# Changing a nanobody against a barstar family protein

The target is a barstar family protein from Bacillota.

Target sequence: MNRYVLNGTAFTSREAAYSYMQQIFRWPDYVSHNLDALWDMLQDLHGVEIEINEARAIPEQLGDYGLRLLDVFGDLQREEGYSVHIYW

Starting nanobody, numbered sequentially along the chain: QVQLQESGGGLVQAGGSLRLSCAASGFTVSDYIMGWYRQAPGKEREFVAAIFRDGFPLYADSVKGRFTISRDNAKNTVYLQMNSLKPEDTAVYYCAARRVLGGKIYDYWGQGTQVTVSS

Structure prediction before any mutation:
Amino acid sequence: MNRYVLNGTAFTSREAAYSYMQQIFRWPDYVSHNLDALWDMLQDLHGVEIEINEARAIPEQLGDYGLRLLDVFGDLQREEGYSVHIYW
Amino acid sequence: QVQLQESGGGLVQAGGSLRLSCAASGFTVSDYIMGWYRQAPGKEREFVAAIFRDGFPLYADSVKGRFTISRDNAKNTVYLQMNSLKPEDTAVYYCAARRVLGGKIYDYWGQGTQVTVSS
Repeated sequence: MNRYVLNGTAFTSREAAYSYMQQIFRWPDYVSHNLDALWDMLQDLHGVEIEINEARAIPEQLGDYGLRLLDVFGDLQREEGYSVHIYW
Repeated sequence: QVQLQESGGGLVQAGGSLRLSCAASGFTVSDYIMGWYRQAPGKEREFVAAIFRDGFPLYADSVKGRFTISRDNAKNTVYLQMNSLKPEDTAVYYCAARRVLGGKIYDYWGQGTQVTVSS
């Protein structure tokens, strides 16, 4: 099972957050920068382990949008084959 | 029908305490990011506190150490304990239930409860 590690401190703006995730997950440049596209791209990984370290930095830097980004990953925990760990 | 019912607001002297409650119906509070927001006259609504689905609390810098968010799953209710209140805390406080599910945003808001802190 592939494993991905994200650090919340890299989520310095909405654009930086999506560029960072694009780099970590190796997604194409044309993927839309929104929650719906993020969810679809995460589903296409088909069972992975994701670790998010320093996760409190995400809402600290992105406010309410940061909480929504984290909740996409929280929702992914419900999917079979996914393991998501959020460390604050 | 989803509803959020806030209570516990009122008038209090500076340095005092209040406990706000937000009773939810039509959904389970632990499935949502539950939060408190406030709006003073002439200002934009601002974040106060949230409790993530795993129970981790987050606070605005202006309230850290003074306010505590908590969740009682058995009562389907979220609380905001506000201590060491200042006149600057005067606002209408709104409870919110927020969730992203399948990439789609679901937000529900309460009606608000007034908190007034006098000098």

All structures and effects on binding described here are computed, not measured.

## Trial 1: Ile33Thr + Phe56Lys + Leu58Tyr

Ile33Thr + Phe56Lys + Leu58Tyr is expected to hurt binding greatly. In the starting binder, Ile33 rests on target Leu67 and Asp71, Phe56 on target Arg56 and Trp88, and Leu58 on target Pro59 and Trp88. The variant cannot be placed reliably. More polar side chains may spoil this packing, but no single change can be blamed.

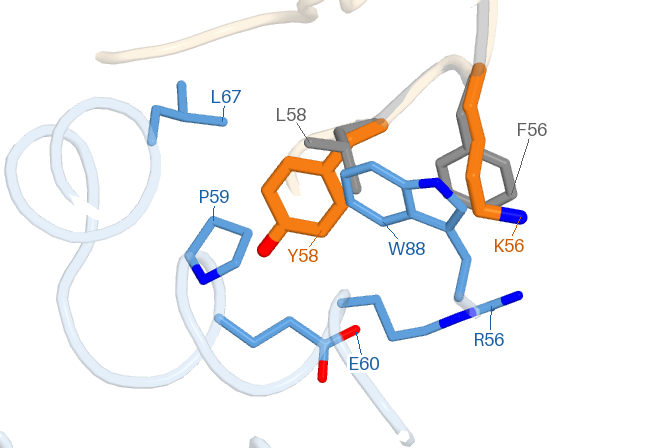
Leu58Tyr and Phe56Lys overlaid on the earlier pose, with old side chains gray, new ones orange and target Arg56, Pro59, Glu60, Leu67 and Trp88 blue. Throughout, dashed lines are the polar contacts of just the one model drawn; some don't hold up in repeat predictions, and the text doesn't count them.

## Trial 2: Phe56Leu + Leu58Asp + Leu101Arg

Phe56Leu + Leu58Asp + Leu101Arg is expected to hurt severely. It replaces both binder residues 56 and 58, which lie against target Trp88, while binder Leu101 only grazes target Asp75 and Arg78. No dependable pose emerges, although a charged aspartate in a nonpolar contact is a plausible cost.

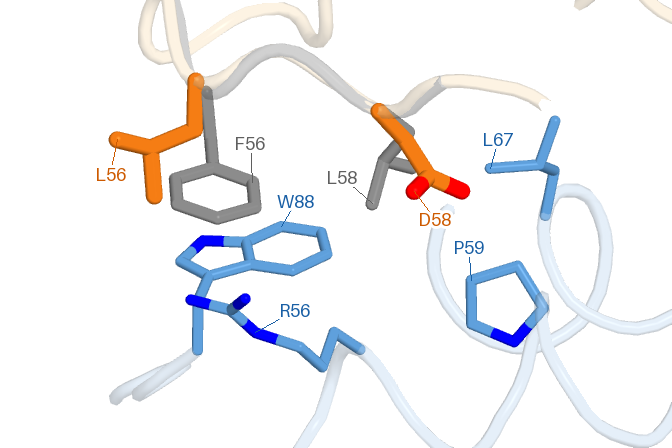
Leu58Asp and Phe56Leu overlaid on the earlier pose, near target Arg56, Pro59 and Trp88.

## Trial 3: Asp107Gln

On its own, Asp107Gln is expected to hurt greatly. Asp107, in the binder's CDR3 loop, forms a salt bridge with target Arg68. With neutral glutamine the binding position becomes uncertain, which suggests that the negative charge matters.

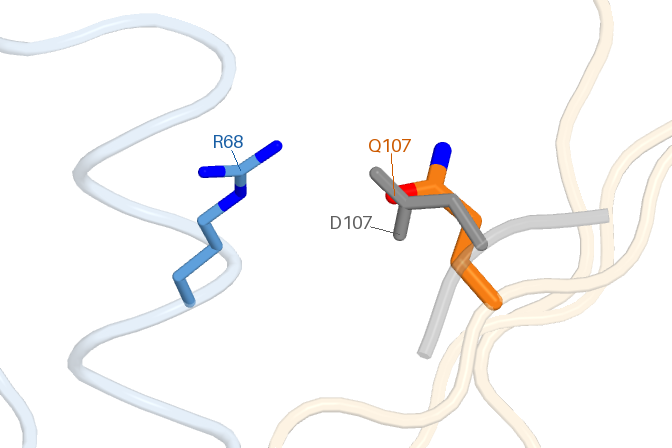
Asp107Gln beside target Arg68.

## Trial 4: Leu58Tyr + Arg98Leu + Leu101Arg

Leu58Tyr + Arg98Leu + Leu101Arg is expected to help, and it replaces the starting design as the current lead. In the binder's CDR2, Tyr58 gives up target Trp88, packs against target Pro59 and Glu60, and hydrogen bonds to the Pro59 backbone.

In CDR3, Arg98Leu sacrifices a salt bridge to target Asp64 but removes a positive charge from beside target Arg68. Leu101Arg turns a glancing contact into a salt bridge with target Asp75. Better charge matching may explain the gain, though the three contributions are not separated here.

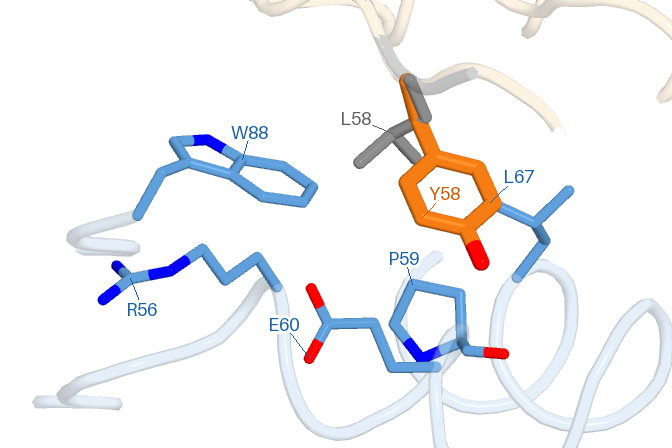
Leu58Tyr with target Arg56, Pro59, Glu60, Leu67 and Trp88.

## Trial 5: Gly102Arg

Gly102Arg is expected to help and joins the current lead. The binder keeps its backbone hydrogen bond to target Asp75, while the new side chain lies against target Trp39. Binder Arg101 also gains a salt bridge with target Glu79. Arginine probably suits this spot because it offers both packing surface and positive charge near acidic residues.

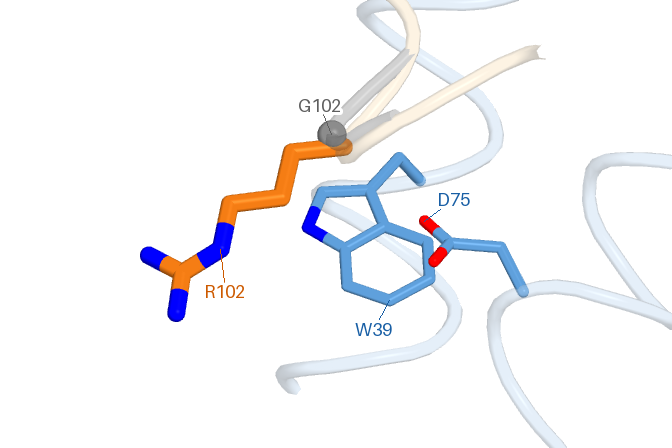
Gly102Arg with target Trp39 and Asp75.

## Trial 6: Arg102Glu

The charge reversal Arg102Glu is expected to hurt. Glutamate preserves both the packing on target Trp39 and the backbone bond to target Asp75, so lost contacts are not the explanation. A negative charge may simply be unwelcome near target Asp75 and Glu79.

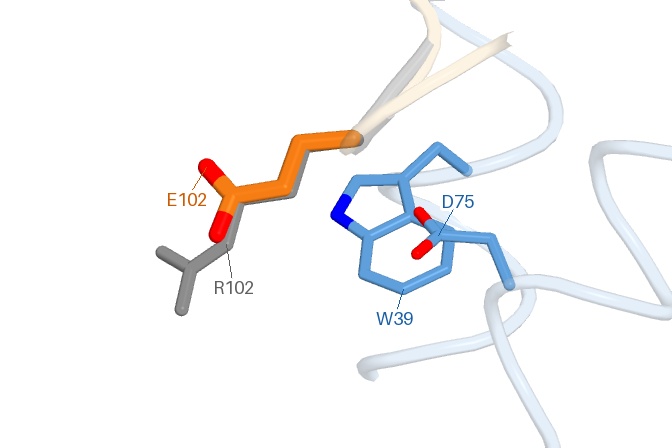
Arg102Glu with target Trp39 and Asp75.

## Trial 7: Phe56Trp

Enlarging the ring with Phe56Trp is expected to hurt. Binder Phe56 touches both Arg56 and Trp88 of the target, whereas tryptophan retains only Trp88. The larger ring apparently fits this pair less well.

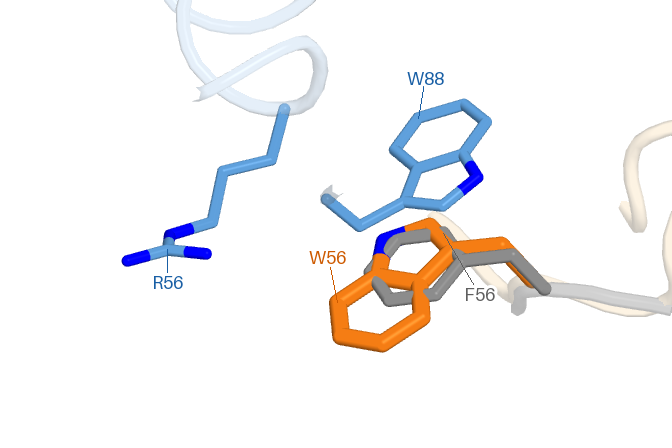
Binder Phe56Trp beside target Arg56 and Trp88.

## Trial 8: Ala50Leu + Asp54Ile + Tyr58Ser

Together, Ala50Leu + Asp54Ile + Tyr58Ser are expected to hurt badly. In the current lead, Ala50 brushes target Leu67, Asp54 hydrogen bonds to target Trp88, and Tyr58 covers target Pro59 and Glu60. Isoleucine's side chain cannot hydrogen bond and serine offers little surface, but without a trustworthy pose the cause remains open.

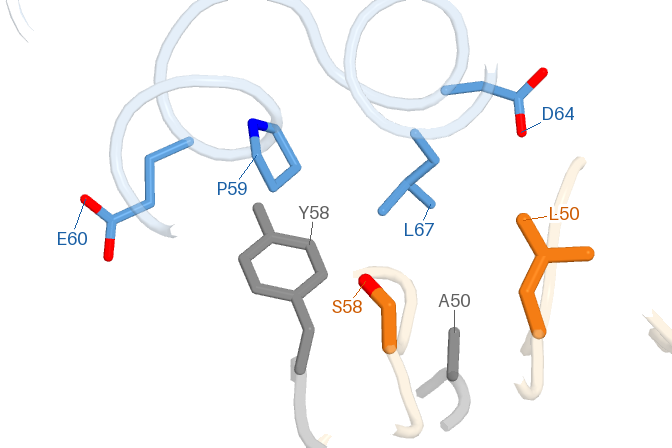
Tyr58Ser and Ala50Leu near target Pro59, Glu60, Asp64 and Leu67.

## Trial 9: Tyr58Phe

Tyr58Phe is expected to leave binding about the same, so the current lead keeps tyrosine. The hydrogen bond to target Pro59 and the contact with target Glu60 disappear, but the ring now packs against target Arg56, Pro59, Leu67 and Trp88. The added packing seems to offset the losses.

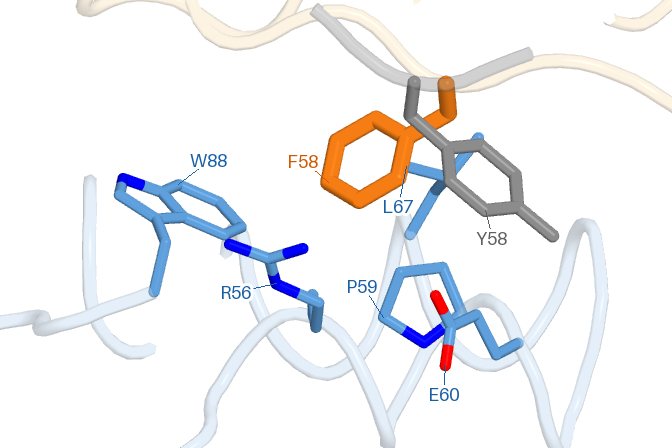
Tyr58Phe among target Arg56, Pro59, Glu60, Leu67 and Trp88.

## Trial 10: Ser30Met + Arg53Lys + Asp54Ala

Ser30Met + Arg53Lys + Asp54Ala is expected to hurt greatly. Binder Ser30 scarcely reaches target Arg78, but Arg53 forms a salt bridge with target Asp71 and Asp54 bonds to target Trp88. The variant has no reliable placement. Lysine keeps the charge with a different geometry, and alanine removes a hydrogen bond acceptor, so either could contribute.

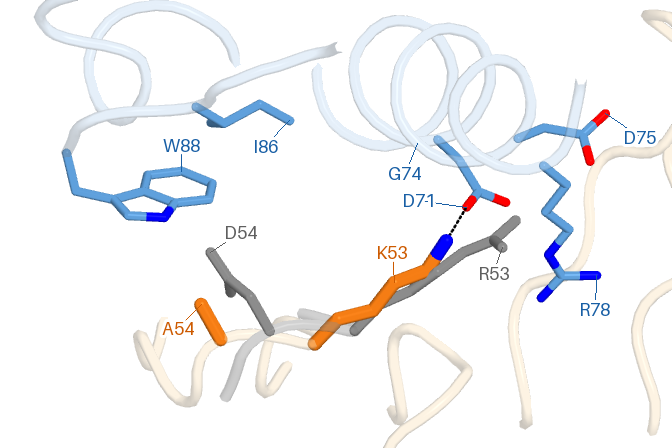
Arg53Lys and Asp54Ala near target Asp71, Arg78 and Trp88.

## Trial 11: Phe56Ile

Phe56Ile is expected to hurt. Like tryptophan, isoleucine holds on to target Trp88 but loses target Arg56. Since a larger and a smaller hydrophobic residue both fall short, the shape of phenylalanine probably matters.

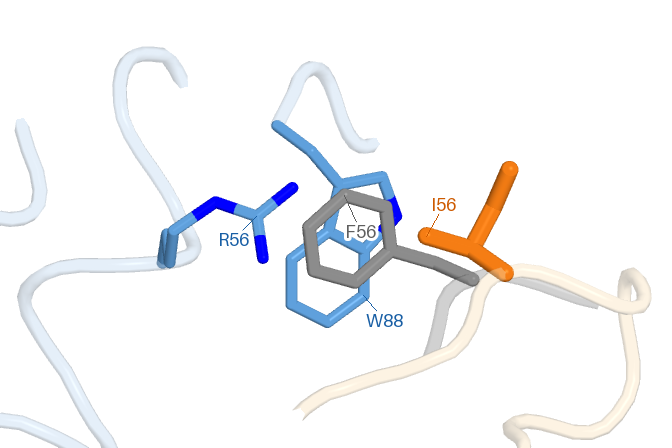
Binder Phe56Ile beside target Arg56 and Trp88.

## Trial 12: Ala50Gly + Phe56Asn + Leu98Tyr

The combination Ala50Gly + Phe56Asn + Leu98Tyr is expected to hurt severely. Binder Tyr98 packs on target Arg68, as leucine does, and adds a hydrogen bond to target Asp64. However, Gly50 makes no lasting contact, and Asn56 loses target Arg56. Two salt bridges also vanish, from binder Asp31 to target Arg78 and from binder Asp107 to target Arg68. These losses appear to outweigh the new bond and some contacts gained elsewhere.

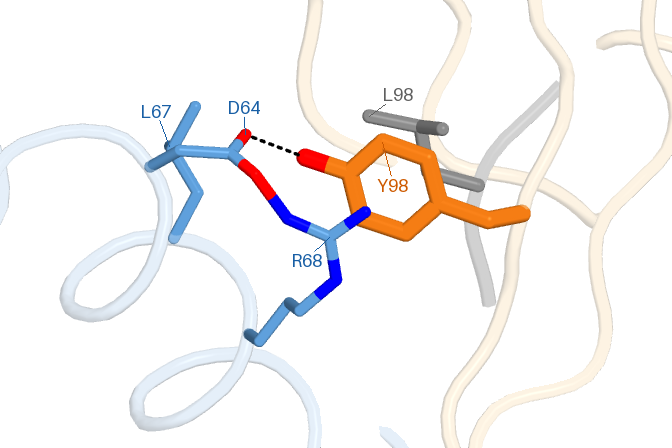
Leu98Tyr with target Asp64, Leu67 and Arg68.

## Trial 13: Asp54Ser

Asp54Ser is expected to hurt greatly. Binder Asp54 hydrogen bonds to target Trp88, which the shorter serine hardly reaches. This change isolates a position also altered in trials 8 and 10, and suggests that losing the bond contributes to those results.

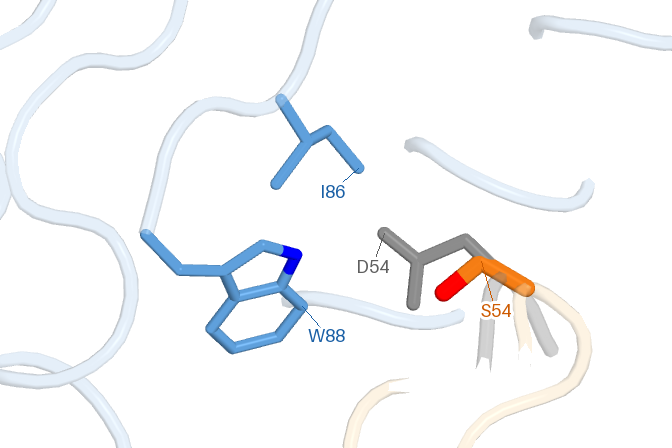
Asp54Ser near target Ile86 and Trp88.

## Trial 14: Phe52Leu

Removing the ring with Phe52Leu is expected to hurt badly. Binder Phe52 spans target Leu70, Asp71, Ile86 and Trp88, while leucine reaches only Trp88. Hydrophobic character alone seems insufficient to fill this site.

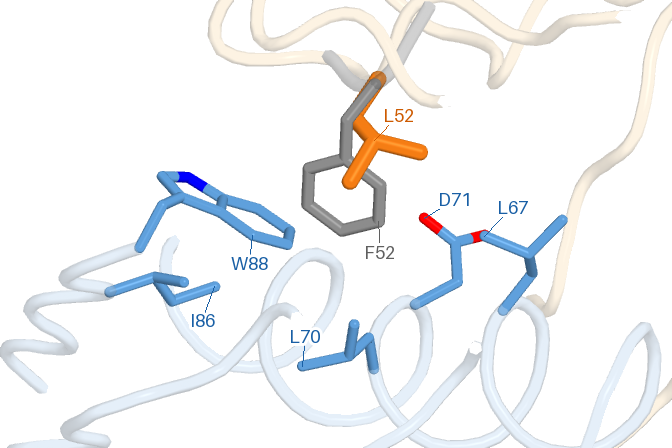
Phe52Leu among target Leu70, Asp71, Ile86 and Trp88.

## Trial 15: Phe52Asn

Phe52Asn is expected to hurt greatly as well, and it yields no convincing pose. Asparagine is both smaller than phenylalanine and polar, so it is probably a poor match for target Leu70, Ile86 and Trp88.

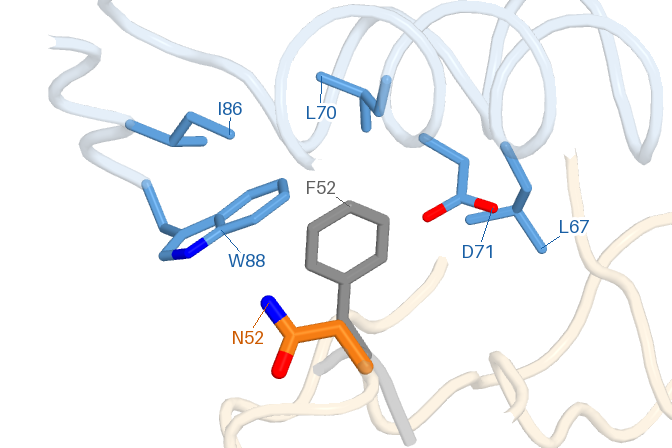
Phe52Asn among target Leu70, Asp71, Ile86 and Trp88.

## Trial 16: Tyr58Leu

Tyr58Leu, which restores the starting residue, is expected to help and enters the current lead. Leucine gives up the bond to the target Pro59 backbone and the contact with target Glu60, and packs against target Arg56, Pro59 and Trp88. Binder Asp54 also gains packing on Trp88.

Phenylalanine makes these contacts too without helping, so they do not fully explain leucine's advantage. The reversal does suggest that the gain in trial 4 comes from its CDR3 changes: a helpful combination can carry an unhelpful member.

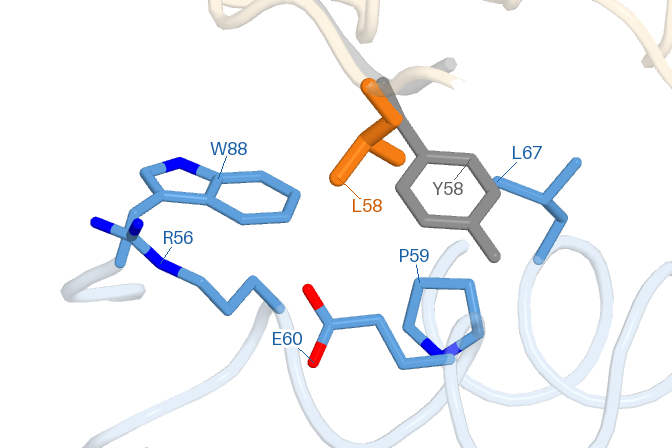
Tyr58Leu among target Arg56, Pro59, Glu60, Leu67 and Trp88.

## Trial 17: Ser30Arg + Leu98Asp + Gly103Lys

Ser30Arg + Leu98Asp + Gly103Lys is expected to hurt severely. Binder Arg30 finds no stable partner, but Asp98 forms a salt bridge with target Arg68. Binder Lys103 forms another with target Asp40 and lies against target Asp36 and Trp39. Although binder Ile105 loses its packing on target Leu35, the contacts mostly look favorable and do not explain so large a drop.

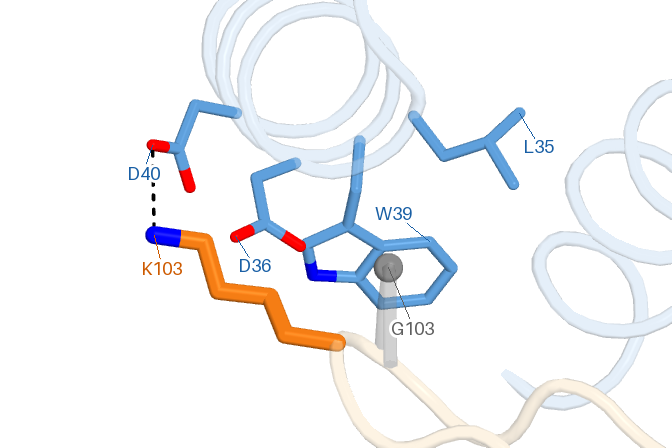
Gly103Lys near target Leu35, Asp36, Trp39 and Asp40.

## Trial 18: Asp31Ser + Phe56Ile + Leu58Phe

Asp31Ser + Phe56Ile + Leu58Phe is expected to hurt greatly. Binder Ser31 loses the salt bridge to target Arg78, and Ile56 again loses target Arg56. Phe58 keeps leucine's partners and adds target Leu67. Earlier trials favor Phe56 and Leu58 over these replacements, so several costs may be accumulating.

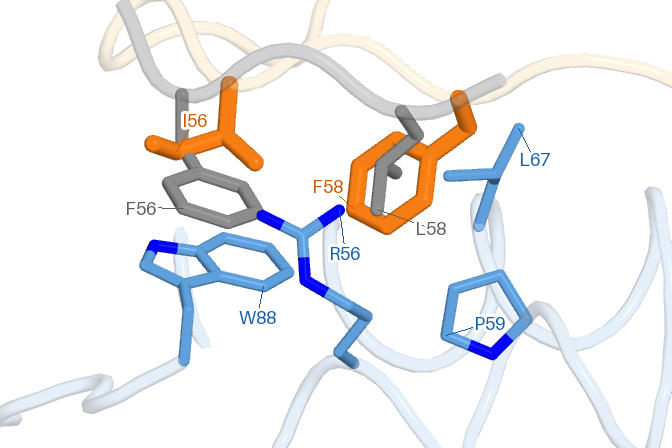
Leu58Phe and Phe56Ile with target Arg56, Pro59, Leu67 and Trp88.

## Trial 19: Gly103Arg

By itself, Gly103Arg is expected to hurt badly. Binder Gly103 only skims target Leu35, Asp36 and Trp39, while arginine packs on Asp36 and forms a salt bridge with target Asp40. The contacts do not account for the result. The loop may need glycine's small size or backbone freedom, which would also fit the lysine variant in trial 17.

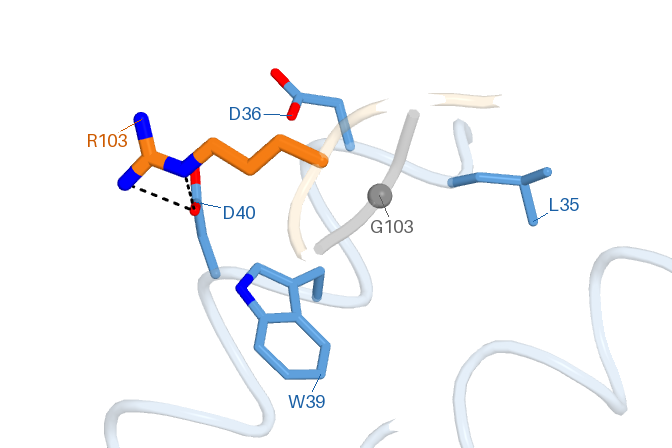
Gly103Arg near target Leu35, Asp36, Trp39 and Asp40.

## The final design: Arg98Leu + Leu101Arg + Gly102Arg

The best design is the one from trial 16. It has a confidently modelled interface and is predicted to bind far better than the starting nanobody.

Final sequence: QVQLQESGGGLVQAGGSLRLSCAASGFTVSDYIMGWYRQAPGKEREFVAAIFRDGFPLYADSVKGRFTISRDNAKNTVYLQMNSLKPEDTAVYYCAALRVRRGKIYDYWGQGTQVTVSS

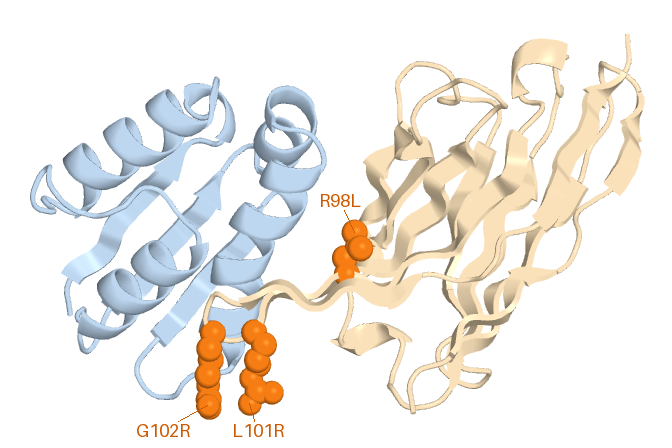
The final complex, with the target pale blue, the binder pale orange and side chains that differ from the start as orange spheres.

## What this target wants from a binder

The predictions favor a closely fitted CDR2 around target Trp88: phenylalanine at binder positions 52 and 56, leucine at 58 and a hydrogen-bonding aspartate at 54. They also favor keeping binder Asp107 paired with target Arg68. The salt bridges from binder Asp31 to target Arg78 and from binder Arg53 to target Asp71 persist, as do the contacts of binder Ile33, Tyr37, Val100 and Ile105, but none of these is tested alone.

In CDR3, the favored binder has Leu98 against target Arg68 and arginines at 101 and 102, near acidic target residues. The evidence is clearest for Arg102, since Leu98 and Arg101 arrive together and Arg101 shows no steady contact in the final model.

The predictions argue against shrinking binder residues 52 or 54, reshaping 56, neutralizing 107, placing a negative charge at 102, or replacing Gly103 with a long basic side chain, even one that gains a salt bridge.